Sequence variants of a nanobody against Rap guanine nucleotide exchange factor 6

The target is Rap guanine nucleotide exchange factor 6 from Protostomia, possibly a single domain of it: MARASERHFLHCLKKHIPQRTADDLDIIYAYLRGLEALSSLREPALRAICKNVRYEFHDANDILYCRGEISSCWYILLTGSVFIDGSMFLPRSSFGKRTAGCARRPNECLILEPSEMIVVSL

The starting nanobody, numbered sequentially along the chain, is: DVQLVESGGGLVQPGGSLRLSCAASGRIFSIFLMGWFRQAPGKEREFIGAIAWDDGKPYYALSEYGRFTISRDNSKNTLYLQMNSLRPEDTAVYYCAAMEKPVAVGQGNFDYWGQGTLVTVSS

Modelled complex:
């Protein structure tokens, strides 16, 4: 059941956003509700995230974002690893959230190995 | 709570090998990640590598190039660090650490620490 639930989540997440049905949004919500990175959000905020949350895949040695770019999203890592400002981020950790008073990326994000991630729009 | 006890440190000649162990006890089911750090005299504590609890996948510091291998024995709740081709600059106190929440791998984010085991690489 957990494997089928995760496969359903990924299927729904990978759809073109305008094509997500109410059932798709419920599946996405159920999965995101269980993530530590989102555990502080109230239901209305989390449901709003589900409408625009997306999936990205990146290959090793990609630069996900550069220092100084405007921060328009943050990430939850599903597989792989990334490196930011001397710290390695592993699956289920999150990164790329804005710091107080800073709308721009303070550091680049290097993709260390083929990586899949959830992308949360601001 | 989680308790971590390192063992296996000692004196070894350059080019030699040593295996460190870290026995974990307590609420080990809550651990996300276990890993190794070291601290050489006069230096800051340095990440070596870690292993994820759920799938056993190892992750190594970018500066680590194949001399060290992290593994675990689930039946014994024990983390291992195999160190090969040892050099004098590997002399340090080696620490086992564990993290409950999936945050960045950095020394400030680990919740539980062992007392350390000294490794000396010298002729």
């Amino acid at each position: 059941m957990a494997r089928a639930s995760e496969r359903h989540f990924l299927h729904c997440l990978k759809k073109h956003i305008p094509q997500r049905t109410a059932d798709d949004l419920d599946i996405i919500y159920a999965y995101l509700r269980g993530l530590e990175a989102l555990s502080s959000l109230r239901e209305p905020a989390l449901r709003a995230i589900c409408k625009n949350v997306r999936y990205e895949f990146h290959d090793a040695n990609d630069i996900l974002y550069c220092r100084g770019e405007i921060s328009s999203c943050w990430y939850i890592l599903l597989t792989g690893s990334v490196f930011i400002d001397g710290s390695m981020f592993l699956p289920r950790s999150s990164f790329g959230k804005r710091t107080a008073g800073c709308a721009r990326r303070p550091n680049e994000c290097l993709i260390l190995e083929p990586s899949e991630m959830i992308v949360v729009s601001l | 709570d989680v308790q971590l006890v390192e063992s296996g440190g000692g004196l070894v000649q350059p080019g030699g090998s040593l295996r460190l162990s870290c026995a974990a006890s307590g609420r080990i089911f809550s651990i996300f990640l276990m890993g190794w750090f070291r601290q050489a005299p006069g230096k800051e504590r340095e990440f070596i590598g870690a292993i994820a609890w759920d799938d056993g996948k190892p992750y190594y510091a970018l500066s680590e190039y194949g001399r060290f291998t992290i593994s675990r024995d689930n039946s014994k709740n024990t983390l291992y660090l195999q160190m090969n081709s040892l050099r004098p600059e590997d002399t340090a106190v080696y620490y086992c650490a564990a993290m409950e929440k999936p945050v960045a791998v950095g020394q400030g984010n680990f919740d539980y620490w062992g007392q350390g085991t000294l490794v000396t690489v010298s002729s």

All structures and binding outcomes described here are computed rather than measured.

The first candidate, K57L in the nanobody's CDR2, is disfavored by the calculation relative to the starting design, which serves as the baseline. K57 forms a salt bridge with target E113, and with leucine in its place the binder cannot be positioned reliably. Loss of the charge pair is the likely cause.

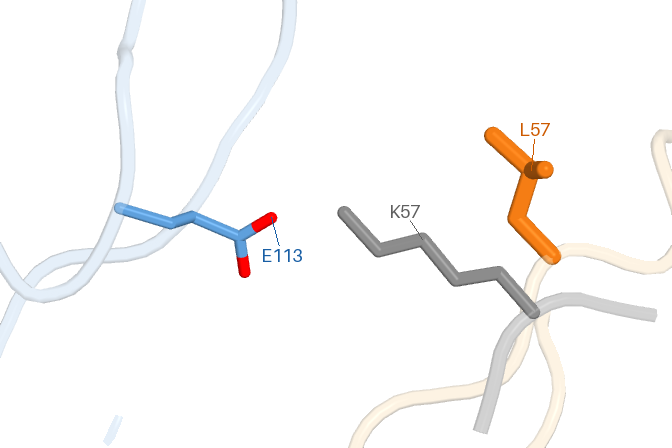
K57L beside target E113, with the old side chain in gray, the new one in orange and the target residue in blue. These views use one predicted model apiece and draw its polar contacts as dashes; only those that persist from model to model count as bonds in the text.

At the same position, K57Y is predicted to destabilize the complex. Again no dependable binding arrangement emerges. Tyrosine can donate a hydrogen bond, but that appears to be no substitute for a positive charge opposite target E113, and K57 stays.

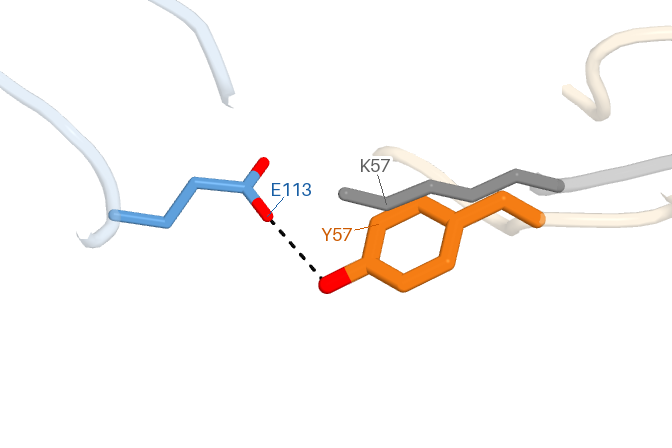
K57Y shown with target E113.

With V103T in CDR3, predicted binding is essentially unchanged. Valine and threonine alike only graze target S93. Elsewhere, binder K101 gains contact with target E36, and binder P102 with target S93, but these bring no evident benefit and the mutation is not kept.

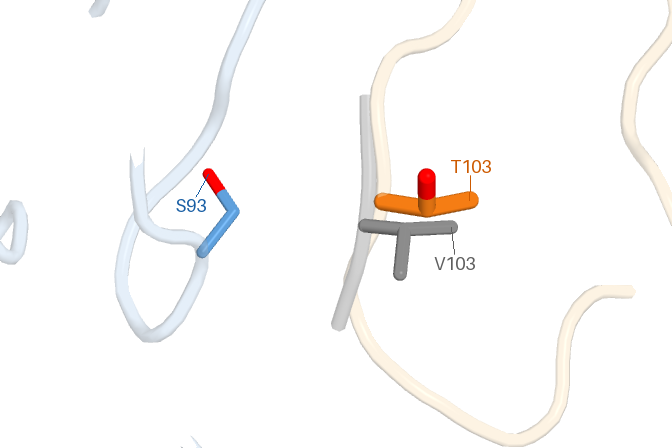
V103T shown with target S93.

The CDR2 mutation A52G is computed to be unfavorable. A52 has no consistent contact with the target, yet the glycine variant has no well-defined placement, so direct contacts do not explain the result. Glycine may loosen the loop or leave a gap where the methyl group was.

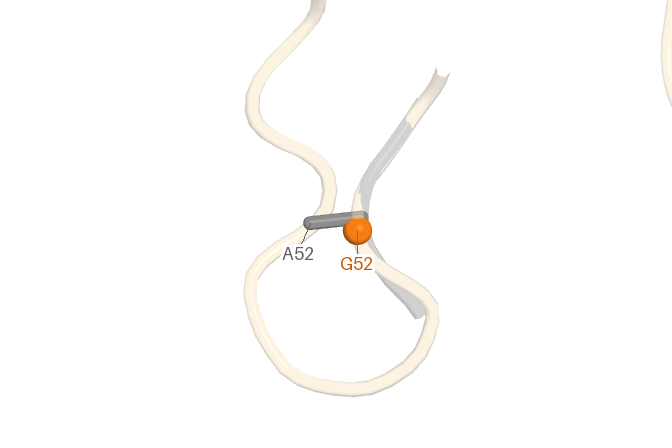
A52G, with no target residue near enough to be drawn.

V105T, in CDR3, is predicted to be harmless but offers no gain. V105 lies against target M88 and L90 and makes a backbone-to-backbone hydrogen bond with M88. With threonine the binder adopts a different pose, in which this residue only brushes target R92 and S93. The similar outcome therefore does not show that threonine can do the same job, and the baseline keeps valine.

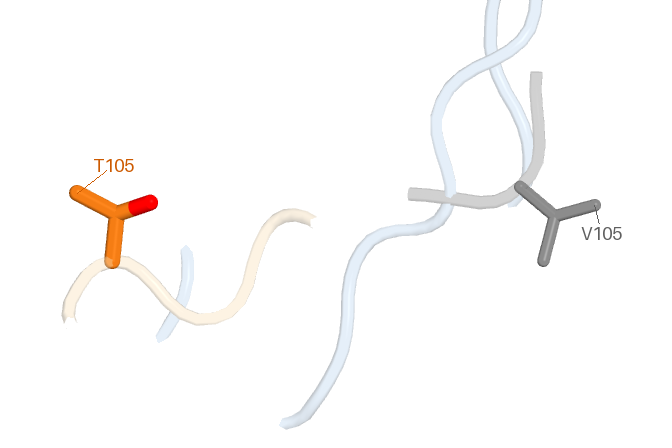
V105T, with the old binder superimposed on the new pose and no target residue near enough to be drawn.

Predicted binding is reduced by Y59V in CDR2. The tyrosine spreads across target S81, M88, L90 and P91, whereas the valine variant yields no reliable model of the complex. A short, branched side chain probably cannot cover this broad patch.

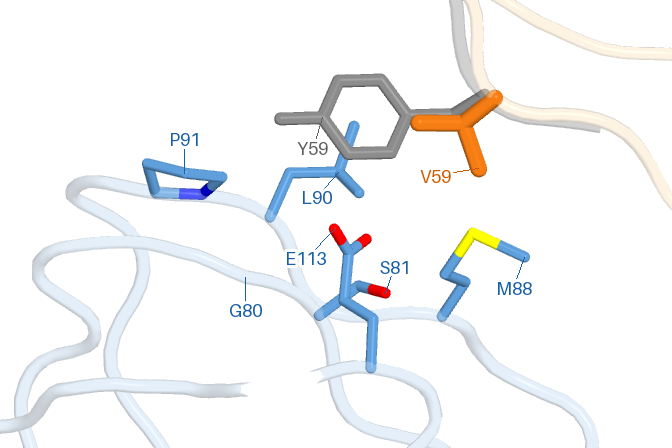
Y59V superimposed on the earlier design's pose, with target G80, S81, M88, L90, P91 and E113.

A52L is strongly favored by the calculation. Where alanine makes no steady contact, leucine reaches target L90 and P91, and binder P102 also gains contact with target S93. Leucine and proline offer a nonpolar surface, and the larger aliphatic side chain plausibly fills space over it that alanine and glycine leave open. This candidate becomes the baseline.

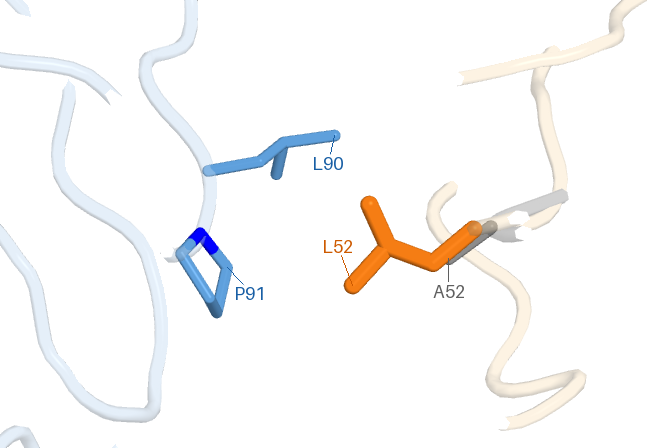
A52L shown with target L90 and P91.

On this background, D54N in CDR2 leaves predicted binding about the same. Both aspartate and asparagine make only marginal contact with target R92, which suggests that the negative charge contributes little in this design. D54 is retained.

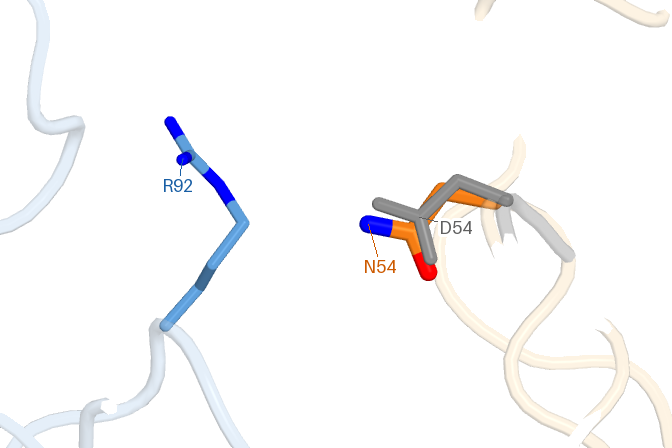
D54N shown with target R92.

F32Y, in CDR1, is predicted to stabilize the complex. Phenylalanine rests against target R92, and tyrosine preserves that contact while adding hydrogen bonding to the backbone of target L90 and P91. The side chains differ only by a hydroxyl, so the gain most likely comes from this group meeting the main chain of the target loop. F32Y joins A52L in the baseline.

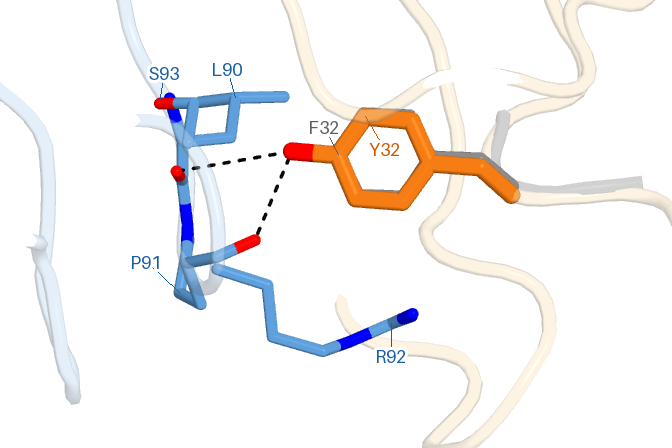
F32Y shown with target L90, P91, R92 and S93.

The candidate V105F is computed to be highly unfavorable. Phenylalanine still touches target M88 and L90, but the backbone hydrogen bond with M88 disappears, and binder framework residue L62 loses contact with target L112. The ring seems too bulky to let the main chains approach each other, even though its hydrophobic character suits the surface.

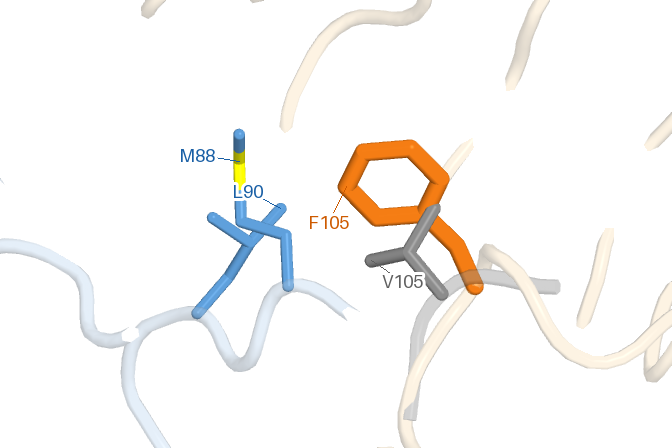
V105F shown with target M88 and L90.

Y32I greatly reduces predicted binding. Isoleucine has no hydroxyl to bond with the backbone of target L90 and P91, and it scarcely reaches R92, against which the tyrosine ring lies. Binder P102 also loses target S93, and a new contact between binder K101 and target E36 does not compensate. Taken with F32Y, this suggests that both the ring and its hydroxyl matter.

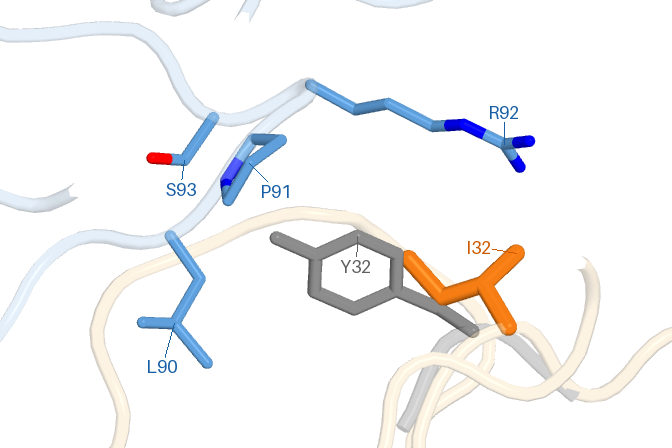
Y32I shown with target L90, P91, R92 and S93.

The calculation strongly disfavors V105Y. Valine's backbone hydrogen bond with target M88 and its close fit against M88 and L90 give way to glancing contacts with target S87 and M88. Both aromatic replacements fare badly while the valine-sized threonine is tolerated, albeit in another pose, which points to a size limit here. V105 remains.

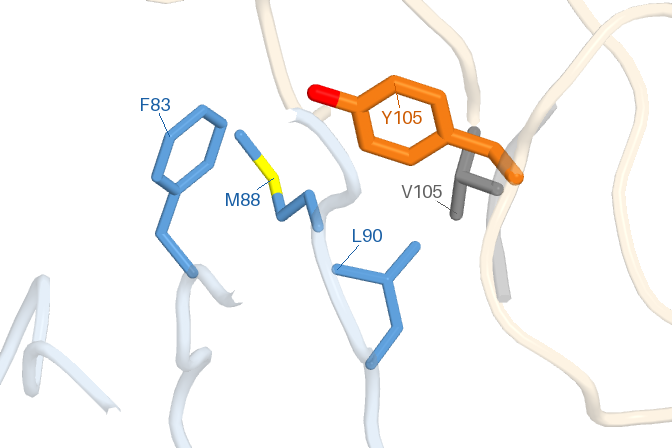
V105Y shown with target F83, M88 and L90.

In CDR1, I28T is computed to be neutral. Neither residue engages the target consistently, as expected of a position outside the interface. The contact between binder P102 and target S93 is lost at no apparent cost, and the baseline does not change.

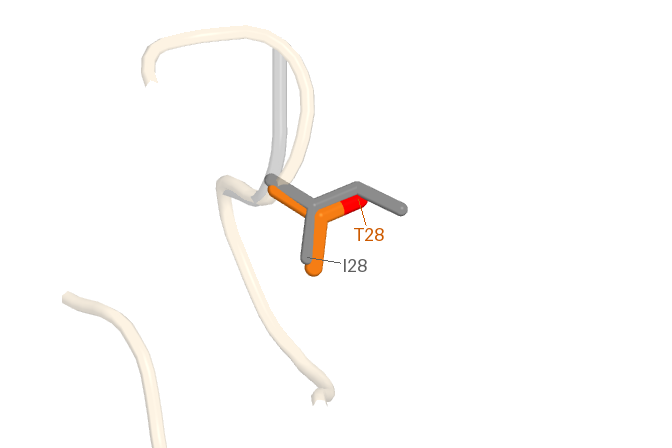
I28T, with no target residue near enough to be drawn.

Y59N is predicted to be harmful. In the current baseline the tyrosine contacts target S81 and L90, whereas asparagine finds no steady partner. The losses extend further, as binder K57 gives up its salt bridge with target E113 and binder L62 leaves target F83 and L112. A large residue at position 59 may thus help to seat this whole side of the nanobody.

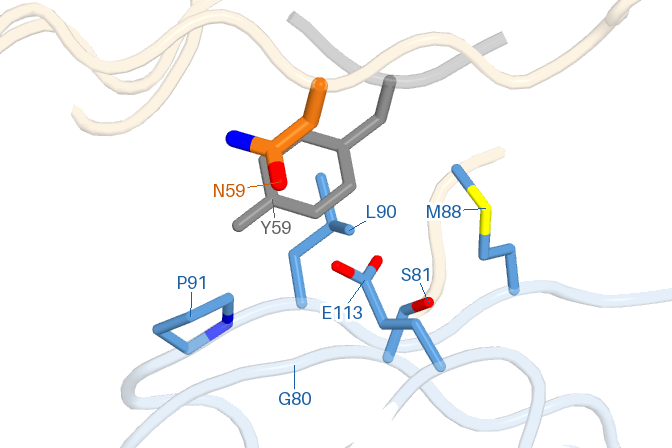
Y59N shown with target G80, S81, M88, L90, P91 and E113.

Predicted binding is improved by G106D in CDR3. Glycine makes no lasting contact with the target, and aspartate only skims target S87, so the contacts do not readily account for the gain. One possibility is that replacing glycine stiffens the loop beside binder V105 and its backbone hydrogen bond. The mutation is carried forward with F32Y and A52L.

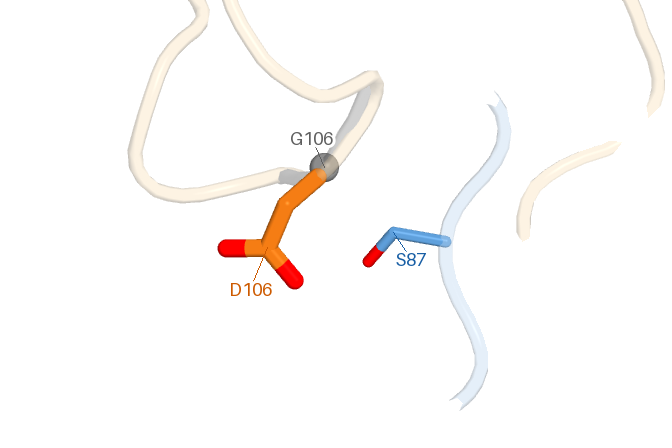
G106D shown with target S87.

Against this baseline, Y59R is neither favored nor disfavored by the calculation. Tyrosine here lies against target S81, M88 and L90. Arginine loses S81 but keeps M88 and L90, and adds a hydrogen bond to the backbone of target G80 and a salt bridge with target E113. Its long side chain appears to stand in for the ring, while the cost of desolvating a charge may offset the new polar bonds. Y59 is kept.

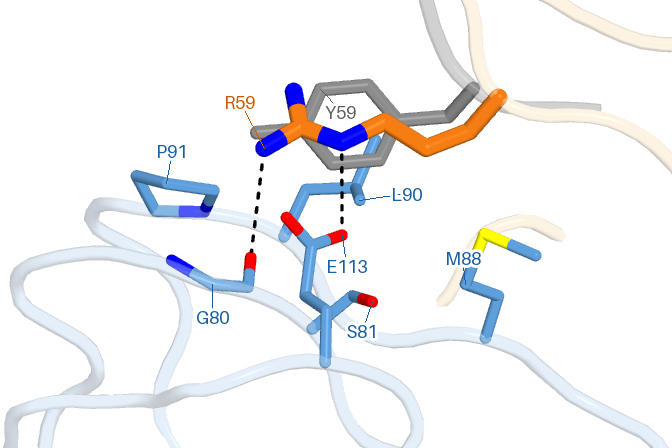
Y59R shown with target G80, S81, M88, L90, P91 and E113.

The mutation Y59L is predicted to destabilize the complex. Leucine retains contact with target L90 but not with S81 or M88. As with valine, hydrophobicity alone seems insufficient when the side chain cannot span the patch.

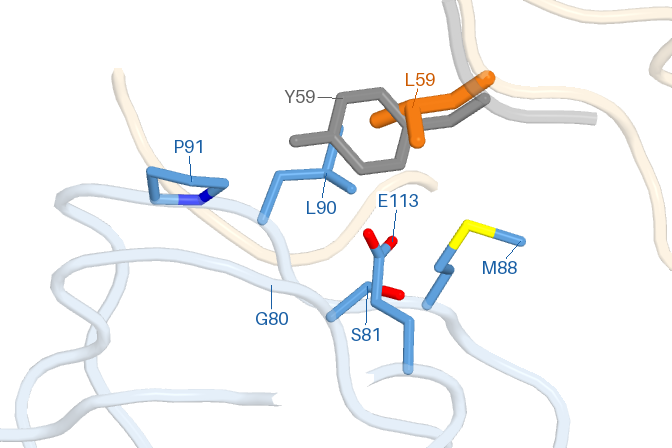
Y59L shown with target G80, S81, M88, L90, P91 and E113.

With Y59H, predicted binding is roughly unchanged. Histidine no longer meets target S81 but still covers M88 and L90, as arginine does. A smaller flat ring is apparently adequate, although it does not displace tyrosine from the baseline.

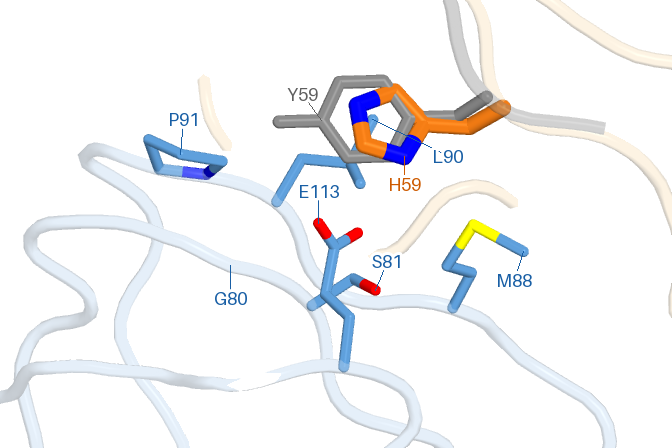
Y59H shown with target G80, S81, M88, L90, P91 and E113.

The best design overall is F32Y+A52L+G106D, which has a confidently modelled interface and greatly improved predicted binding relative to the start. Its sequence is: DVQLVESGGGLVQPGGSLRLSCAASGRIFSIYLMGWFRQAPGKEREFIGAILWDDGKPYYALSEYGRFTISRDNSKNTLYLQMNSLRPEDTAVYYCAAMEKPVAVDQGNFDYWGQGTLVTVSS

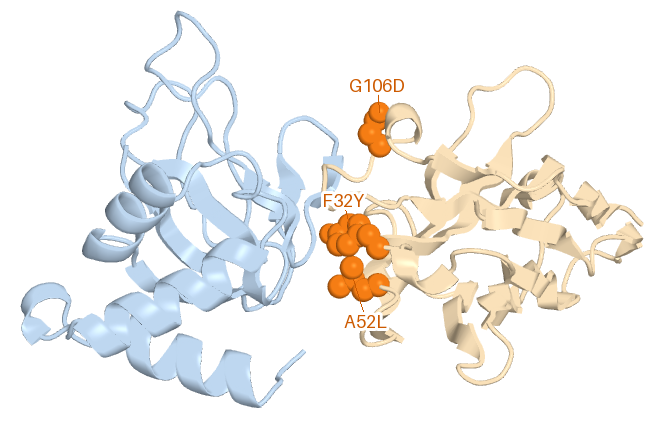
The whole final complex, with the target in pale blue, the binder in pale orange and the side chains changed by F32Y+A52L+G106D as orange spheres.

The predictions favor a binder that closely covers the target's strand and loop segment from M88 to R92 and bonds to its backbone. At binder position 32 they favor tyrosine, with its ring against target R92 and its hydroxyl at the backbone of L90 and P91. Position 52 benefits from an aliphatic residue long enough to reach target P91, such as leucine. Position 105 suits a compact valine, which permits backbone pairing with target M88, and aspartate is preferred to glycine at 106 for uncertain reasons. Position 59 calls for a sizeable side chain with a flat end, whether tyrosine, histidine or arginine, over target M88 and L90, and position 57 for a positive charge facing target E113.

Binder L33, L62, P102 and A104 supply further packing, but their preferences are untested. Binder D54 forms a salt bridge with target R92 in the final model, although removing its charge is neutral in an earlier baseline, and positions 28 and 103 tolerate threonine. The changes the predictions advise against are aromatic bulk at 105, isoleucine in place of the ring at 32, glycine at 52, uncharged leucine or tyrosine at 57, and valine, leucine or asparagine at 59.